# Designing a minibinder for an ABM domain-containing protein

Target sequence: MTVTLMWEARAVPGRGAELLAWARAQRLDAAPLRRETFTAPGDRVLVLTWWEGDGDGVPELPEPPAELLTRPVHRWRFTSLGVDAPPGGAGPLLGDAAPGGGAPRGGA

Starting binder sequence: SPEAEAREMFDFLKELVDEAETEDLSEKDQALYVMPMKMLFNSLEQNGAPGLDPGEVAEMKGRVDAYEAMAAAEAAQ

Folding the sequences together gives this model.
Amino acid sequence: MTVTLMWEARAVPGRGAELLAWARAQRLDAAPLRRETFTAPGDRVLVLTWWEGDGDGVPELPEPPAELLTRPVHRWRFTSLGVDAPPGGAGPLLGDAAPGGGAPRGGA
Amino acid sequence: SPEAEAREMFDFLKELVDEAETEDLSEKDQALYVMPMKMLFNSLEQNGAPGLDPGEVAEMKGRVDAYEAMAAAEAAQ
Repeated sequence: MTVTLMWEARAVPGRGAELLAWARAQRLDAAPLRRETFTAPGDRVLVLTWWEGDGDGVPELPEPPAELLTRPVHRWRFTSLGVDAPPGGAGPLLGDAAPGGGAPRGGA
Repeated sequence: SPEAEAREMFDFLKELVDEAETEDLSEKDQALYVMPMKMLFNSLEQNGAPGLDPGEVAEMKGRVDAYEAMAAAEAAQ
């Protein structure tokens, strides 16, 4: 069983970059299976973490400094039902499911 | 309560969808909005959307699905 934690914060207008930097600097006491950080319009930052198990006792990102936020952080917990086929799997095309298996990174 | 949690989650989902439909998002930003939209809506659906109007939930499903389809079409072009 895999659990996904969603942490979402909205910064005071114009302070989104500061909130993002703060969020990316936060260390967790254990390594998640995966961690992704998103930015969005409106000075929003999302951090998703994936964990093995039912999510009991997993580390969470703390509250940011309150002066950075327009409102309290949203925290949601989702049960992951597994990885589905790539977006085109059951949809318009039967794609070979090797997304991201392309060429090495560009540049040196 | 379950009802209060569902309302808060729906309101956040609505906020995301409203912003995505209003903003002229780049292809990458569209994809970044679709993931949390789907996660939030699927969670509401799994939990039975307690206290929420079924018509509102059905309408939101349509909006999320439409945005996902549009974002996928933009990514293909």

Every structure here, and every gain, loss or tie, comes from computation rather than measurement.

## Helix 1 and outlying positions

What does E8→P + F41→Y do to the starting binder, our first baseline? Predicted binding is about the same, so neither replacement is kept. In helix 1, binder E8 rests against target W76, which proline only grazes. Position 41, in helix 2, makes no lasting contact with either ring.

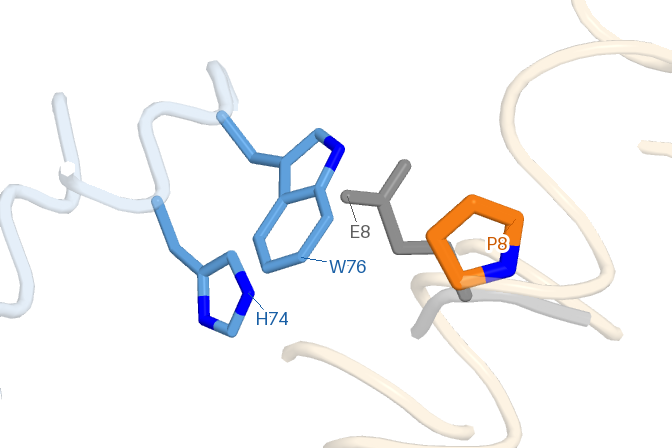
Binder E8→P near target H74 and W76, with the old side chain gray, the new one orange and target residues blue. Dashes in these pictures mark polar contacts in a single prediction; the text follows the consensus of the predictions, so the two can differ.

How does the binder respond to A4→E + V57→P? The pair is predicted to leave binding essentially unchanged and is set aside. These positions, in helices 1 and 3, stay clear of the target before and after. Binder Y33 loses its contact with target A40, at no evident cost.

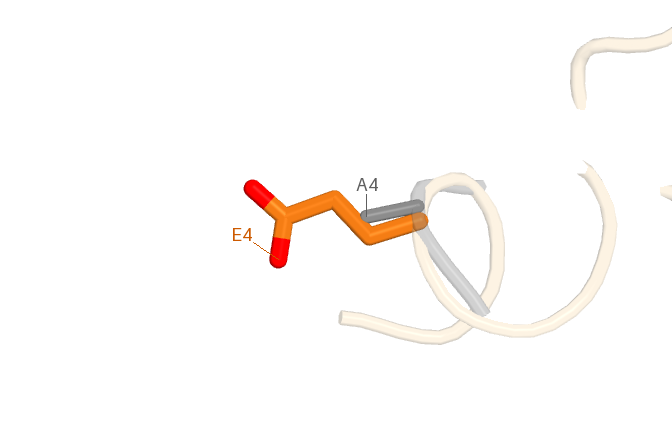
Binder A4→E, with the old binder laid onto the new pose and no target residue close enough to draw.

What happens with F12→G in helix 1? It is predicted to impair binding. The phenylalanine lies against target E8 and H74, whereas the glycine variant cannot be placed reliably on the target. Glycine removes the ring and tends to loosen a helix, and either effect could contribute.

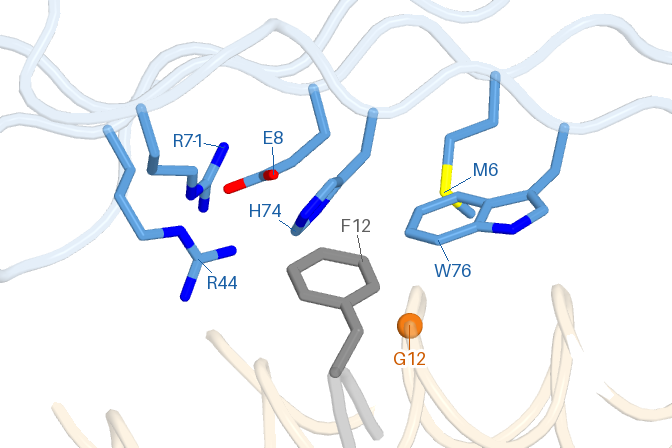
Binder F12→G among target M6, E8, R44, R71, H74 and W76.

And what of F12→W? This too is predicted to impair binding, and the baseline stays. Again, no dependable pose emerges. Tryptophan is aromatic but bulkier than phenylalanine, so the site beside target E8 and H74 may require a particular shape.

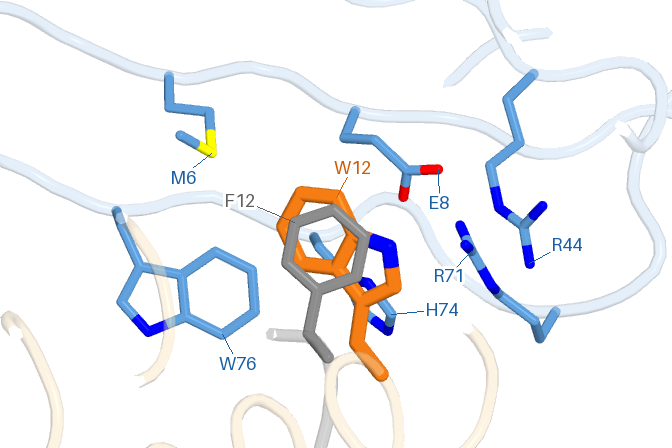
Binder F12→W with target M6, E8, R44, R71, H74 and W76.

How does the binder fare with E8→S? Serine is predicted to impair binding and is dropped. The glutamate leans on target W76, while the variant's placement is uncertain. Losing that contact is an incomplete explanation, since proline nearly lost it in the first trial without a penalty.

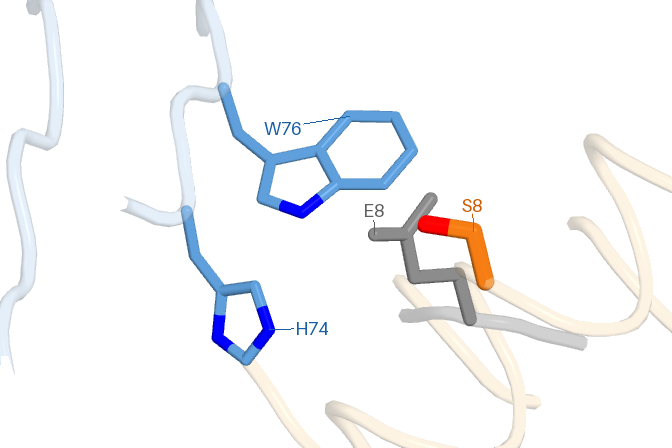
Binder E8→S beside target H74 and W76.

## Helix 2 and the target's strands

What follows from E8→A + M35→F? Together they are predicted to impair binding, and both are discarded. In the baseline, binder E8 meets target W76, and M35 in helix 2 nestles against target F38 and L48. The variant has no trustworthy pose. A rigid ring may fit less well than flexible methionine, but the alanine could equally be responsible.

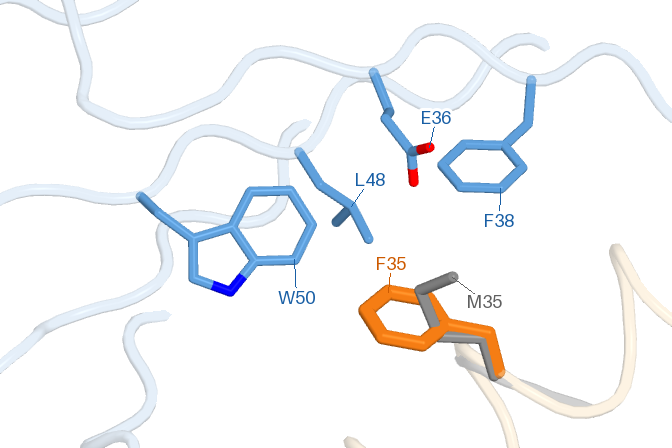
Binder M35→F, laid onto the earlier design's pose, with target E36, F38, L48 and W50.

What does M35→E do on its own? It is predicted to impair binding, so methionine stays. The variant's position on the target is uncertain. Target F38 and L48 offer a hydrophobic surface, which probably suits methionine better than a charged group that prefers water.

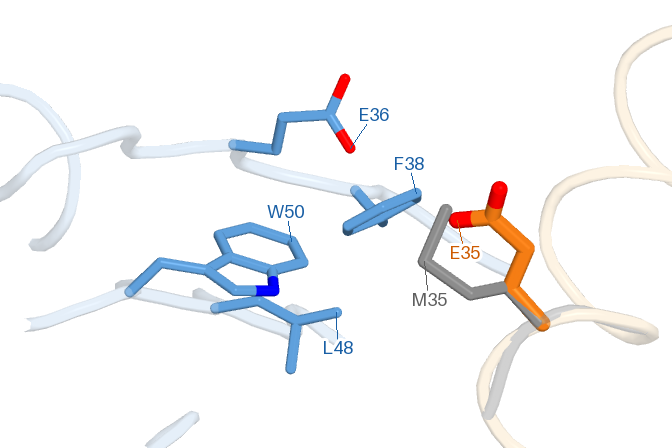
Binder M35→E, laid onto the earlier design's pose, near target E36, F38, L48 and W50.

What is the effect of Y33→F, also in helix 2? Predicted binding holds level, and the baseline keeps its tyrosine. Either ring sits against target A40 and P41, suggesting that the hydroxyl is dispensable in this pose. Binder E19 gains a hydrogen bond to the backbone of target G42, without a net benefit.

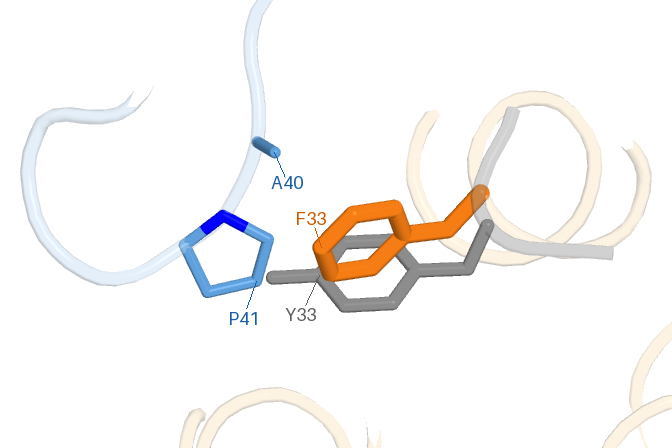
Binder Y33→F beside target A40 and P41.

How about N42→Q in the same helix? The prediction shows no real change, and the replacement is not adopted. Glutamine carries the same amide as asparagine on a longer arm, but neither steadily engages the target.

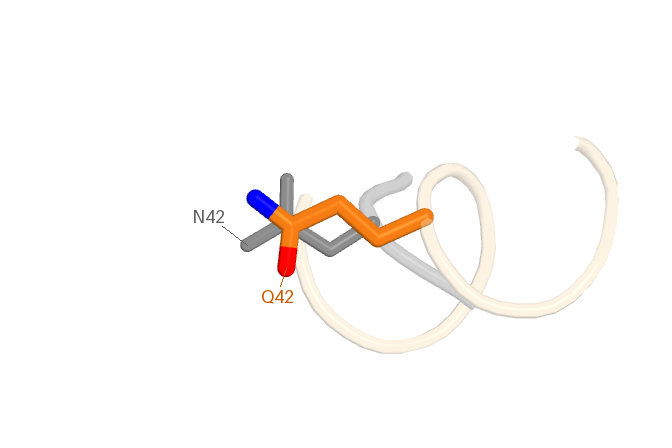
Binder N42→Q, with no target residue near enough to show.

What comes of A4→E + P36→V? The pair is predicted to improve binding greatly and becomes the baseline. Position 4 still has no stable contact. In helix 2, P36 touched target L46, whereas valine settles against target M6. The pose shifts, giving up the contacts of binder L16 with target R44, binder M35 with target F38, and binder M39 with target L48.

Valine is the likelier contributor, because A4→E was part of a neutral pair earlier, although neither is tested alone. Proline lacks the backbone NH that a helix uses for hydrogen bonding. Valine restores it while remaining hydrophobic, which may help helix 2 fit the strands.

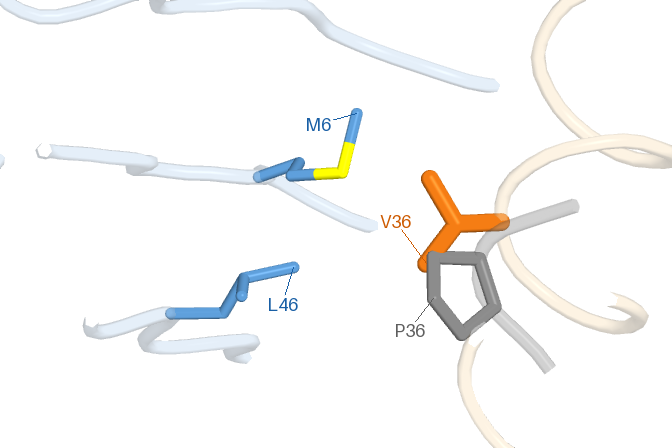
Binder P36→V with target M6 and L46.

## Helix 1 and the loop after it

What does E19→Y do in helix 1 of this baseline? It is predicted to impair binding and is not kept. Glutamate forms salt bridges with target R10 and R44, while uncharged tyrosine rests on target P41 instead. As the pose moves, binder E5 gains a hydrogen bond to target W76, and binder E8 both touches and hydrogen-bonds to target H74. However, binder F12 leaves target H74 and binder V36 leaves target M6. The new contacts apparently cannot replace the lost charge pairing and packing.

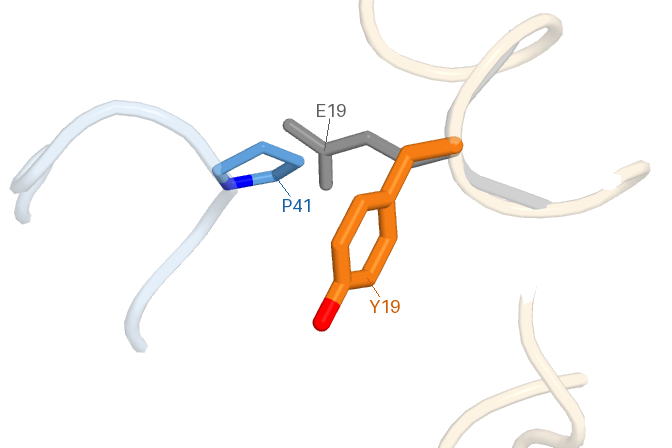
Binder E19→Y near target P41, with the old binder laid onto the new pose.

How does F12→L + L25→S turn out? The combination is predicted to impair binding severely, so the baseline stands. Leucine keeps contact with target E8 but trades target H74 for W76. In the binder's loop, L25 only brushed target P41, and serine has no steady partner. The pose shifts, and binder V36 loses target M6. Earlier trials make the missing ring a suspect, but the two effects cannot be separated.

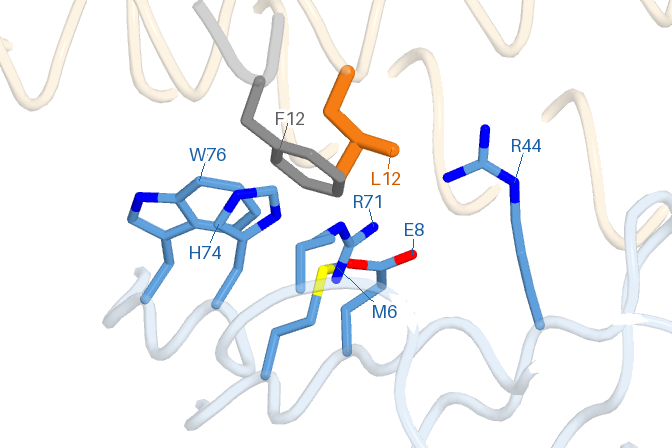
Binder F12→L amid target M6, E8, R44, R71, H74 and W76.

What about F12→Q + Q46→F? A large loss of binding is predicted, and neither is retained. Glutamine at 12 gives up target E8, keeps H74, and both touches and hydrogen-bonds to W76. Position 46 in helix 2, previously free of the target, now reaches target L81. These added contacts may be poor compensation for the ring at 12, though either replacement could cause the loss.

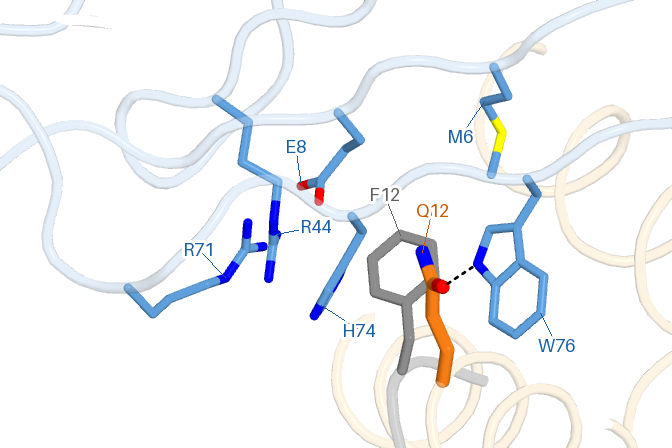
Binder F12→Q alongside target M6, E8, R44, R71, H74 and W76.

Where does F12→A alone lead? Alanine is predicted to impair binding, so phenylalanine remains. The small side chain touches target W76 but no longer reaches target E8 or H74. Since alanine favors helices, lost packing is a more plausible cause than a loosened backbone.

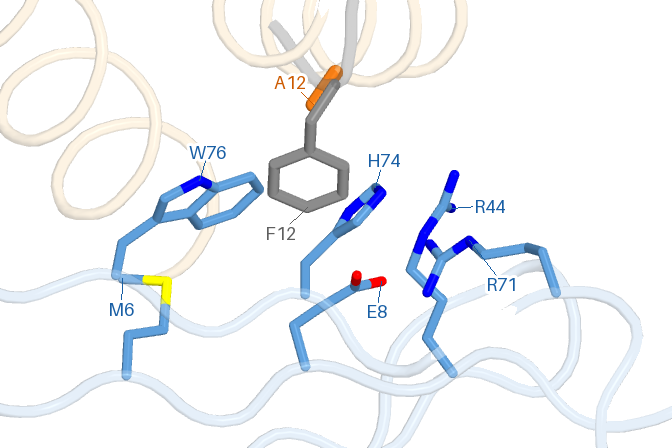
Binder F12→A with target M6, E8, R44, R71, H74 and W76.

What happens when the loop receives E23→K? It is predicted to improve binding and is carried into the baseline. Glutamate barely met target P41, and lysine holds no steady contact. The pose adjusts so that binder Y33 hydrogen-bonds to target R44, while binder E19 loses its salt bridge to target R10. Any benefit is probably indirect, perhaps arising from the new seating or the reversed charge on an acidic loop.

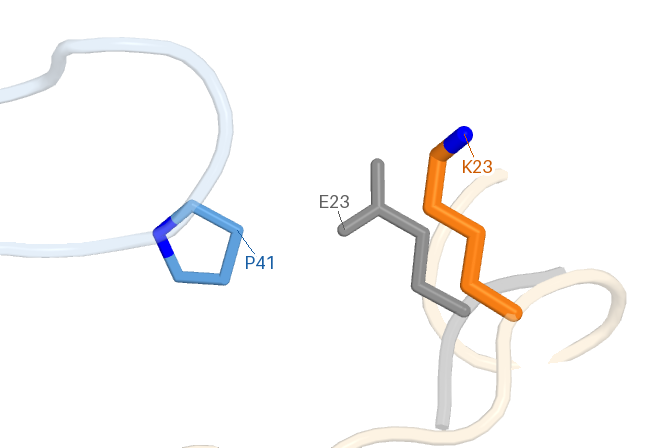
Binder E23→K near target P41.

## Helix 1 beside the target's tryptophan and arginines

What does E8→P do by itself in this setting? Predicted binding scarcely moves, and glutamate stays. Binder E8 now lies against target H74 and W76, whereas proline only skims W76. Those contacts thus seem dispensable, and they do not explain why proline is tolerated when serine earlier was not.

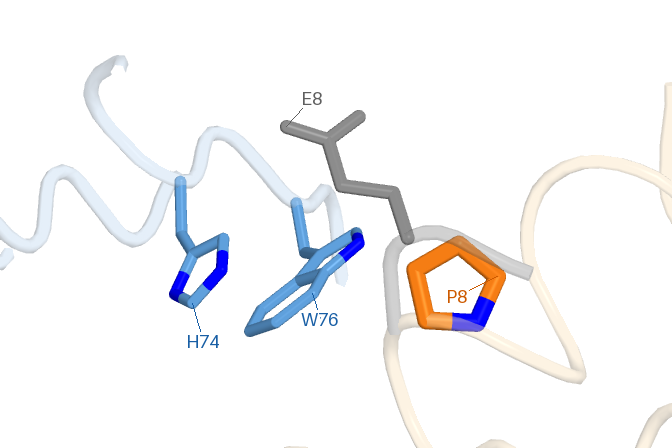
Binder E8→P beside target H74 and W76.

How is binding affected by E15→D? It is predicted to be sharply impaired, and the replacement is rejected. Binder E15 forms salt bridges with target R10 and R44, but aspartate makes no lasting contact. The hydrogen bond from binder Y33 to target R44 also disappears. Aspartate has the same charge and is one carbon shorter, so reach appears to matter, though its weaker preference for helices may contribute.

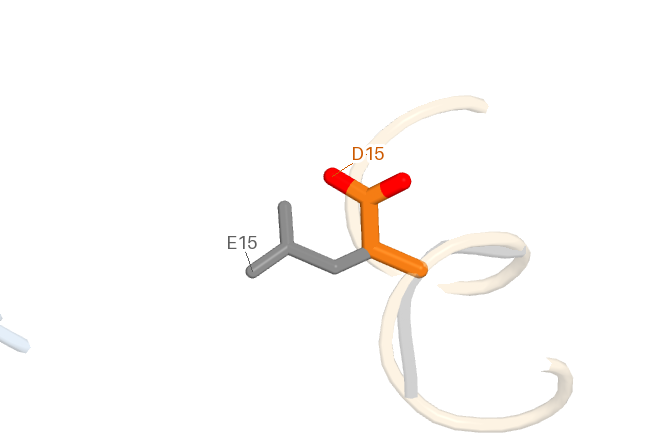
Binder E15→D, with the old binder laid onto the new pose and no target residue within drawing distance.

What results from M9→D? This replacement is predicted to impair binding heavily and is dropped. Methionine lies against target W76, while aspartate hydrogen-bonds to it and touches target P104. In the shifted pose, binder E19 regains its salt bridge with target R10, but binder M39 loses target M6. The broad tryptophan ring probably favors hydrophobic cover over a short, charged partner.

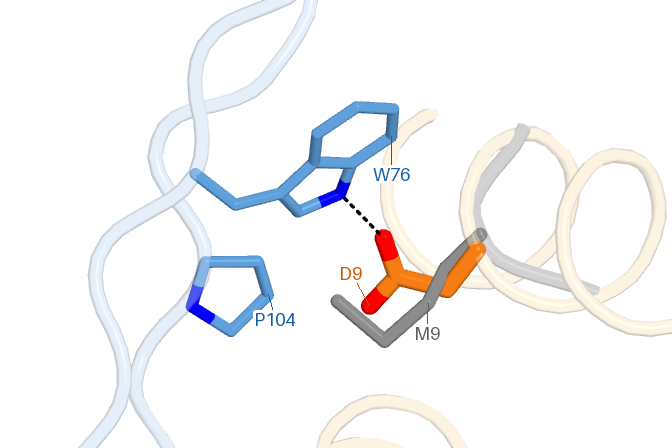
Binder M9→D with target W76 and P104, the old binder laid onto the new pose.

What does E8→P + E27→L bring? The pair is predicted to leave binding much as it is, and the baseline is unchanged. Proline again exchanges contact with target H74 and W76 for a faint touch on W76. Position 27 in helix 2 stays off the target as either residue, which fits its apparent lack of effect.

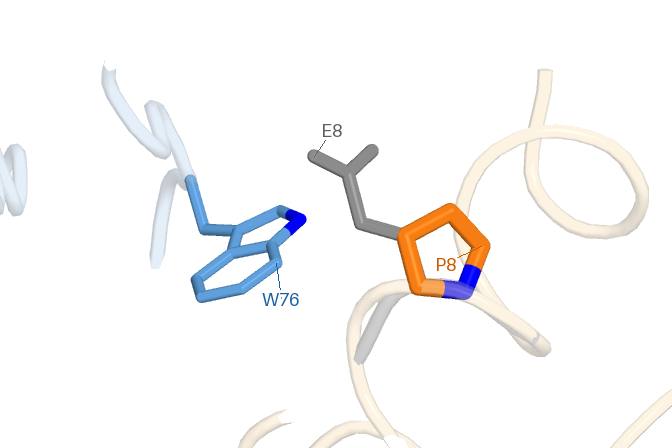
Binder E8→P near target W76, with the old binder laid onto the new pose.

## The whole interface

The best design carries A4→E + E23→K + P36→V. It is predicted to bind far better than the starting binder, and its interface is modelled with confidence.

Final binder sequence: SPEEEAREMFDFLKELVDEAETKDLSEKDQALYVMVMKMLFNSLEQNGAPGLDPGEVAEMKGRVDAYEAMAAAEAAQ

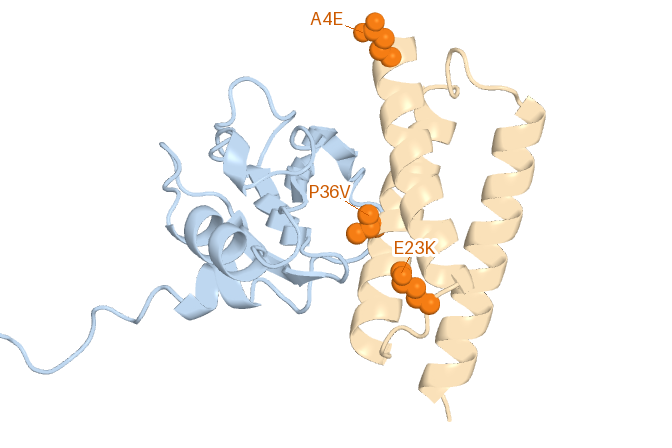
The final complex, with the target pale blue, the binder pale orange and the side chains that differ from the start as orange spheres.

## What this target wants from a binder

The predictions favor hydrophobic cover for the target's strands. In helix 1, binder M9 lies on target W76, and binder F12 fits against target E8, H74 and W76. Every variant that replaces F12 is predicted to bind less well, whether the substitute is smaller, larger or polar.

In helix 2, binder L32 and M35 cover target F38, with M35 also reaching L48. Binder V36 meets target M6, and valine is probably preferable to proline there. Binder M39 spans target T4, M6 and F78, while binder L40 and S43 touch target W76 and F78 respectively. The roles of L32, M39, L40 and S43 rest on the modelled structure alone.

For the target's arginines, the predictions favor long acidic side chains: binder E15 pairs with target R10 and R44, and binder E19 with R44. Binder Y33 touches target P41 and hydrogen-bonds to R44, although phenylalanine served equally well in an earlier pose. Lysine is preferred to glutamate at binder position 23, despite having no steady contact.

The predictions argue against aspartate at binder position 9 or 15, glutamate at 35, tyrosine at 19 and serine at 8. An added hydrogen bond is no guarantee of progress, since several variants gain one while losing packing and are predicted to bind less well.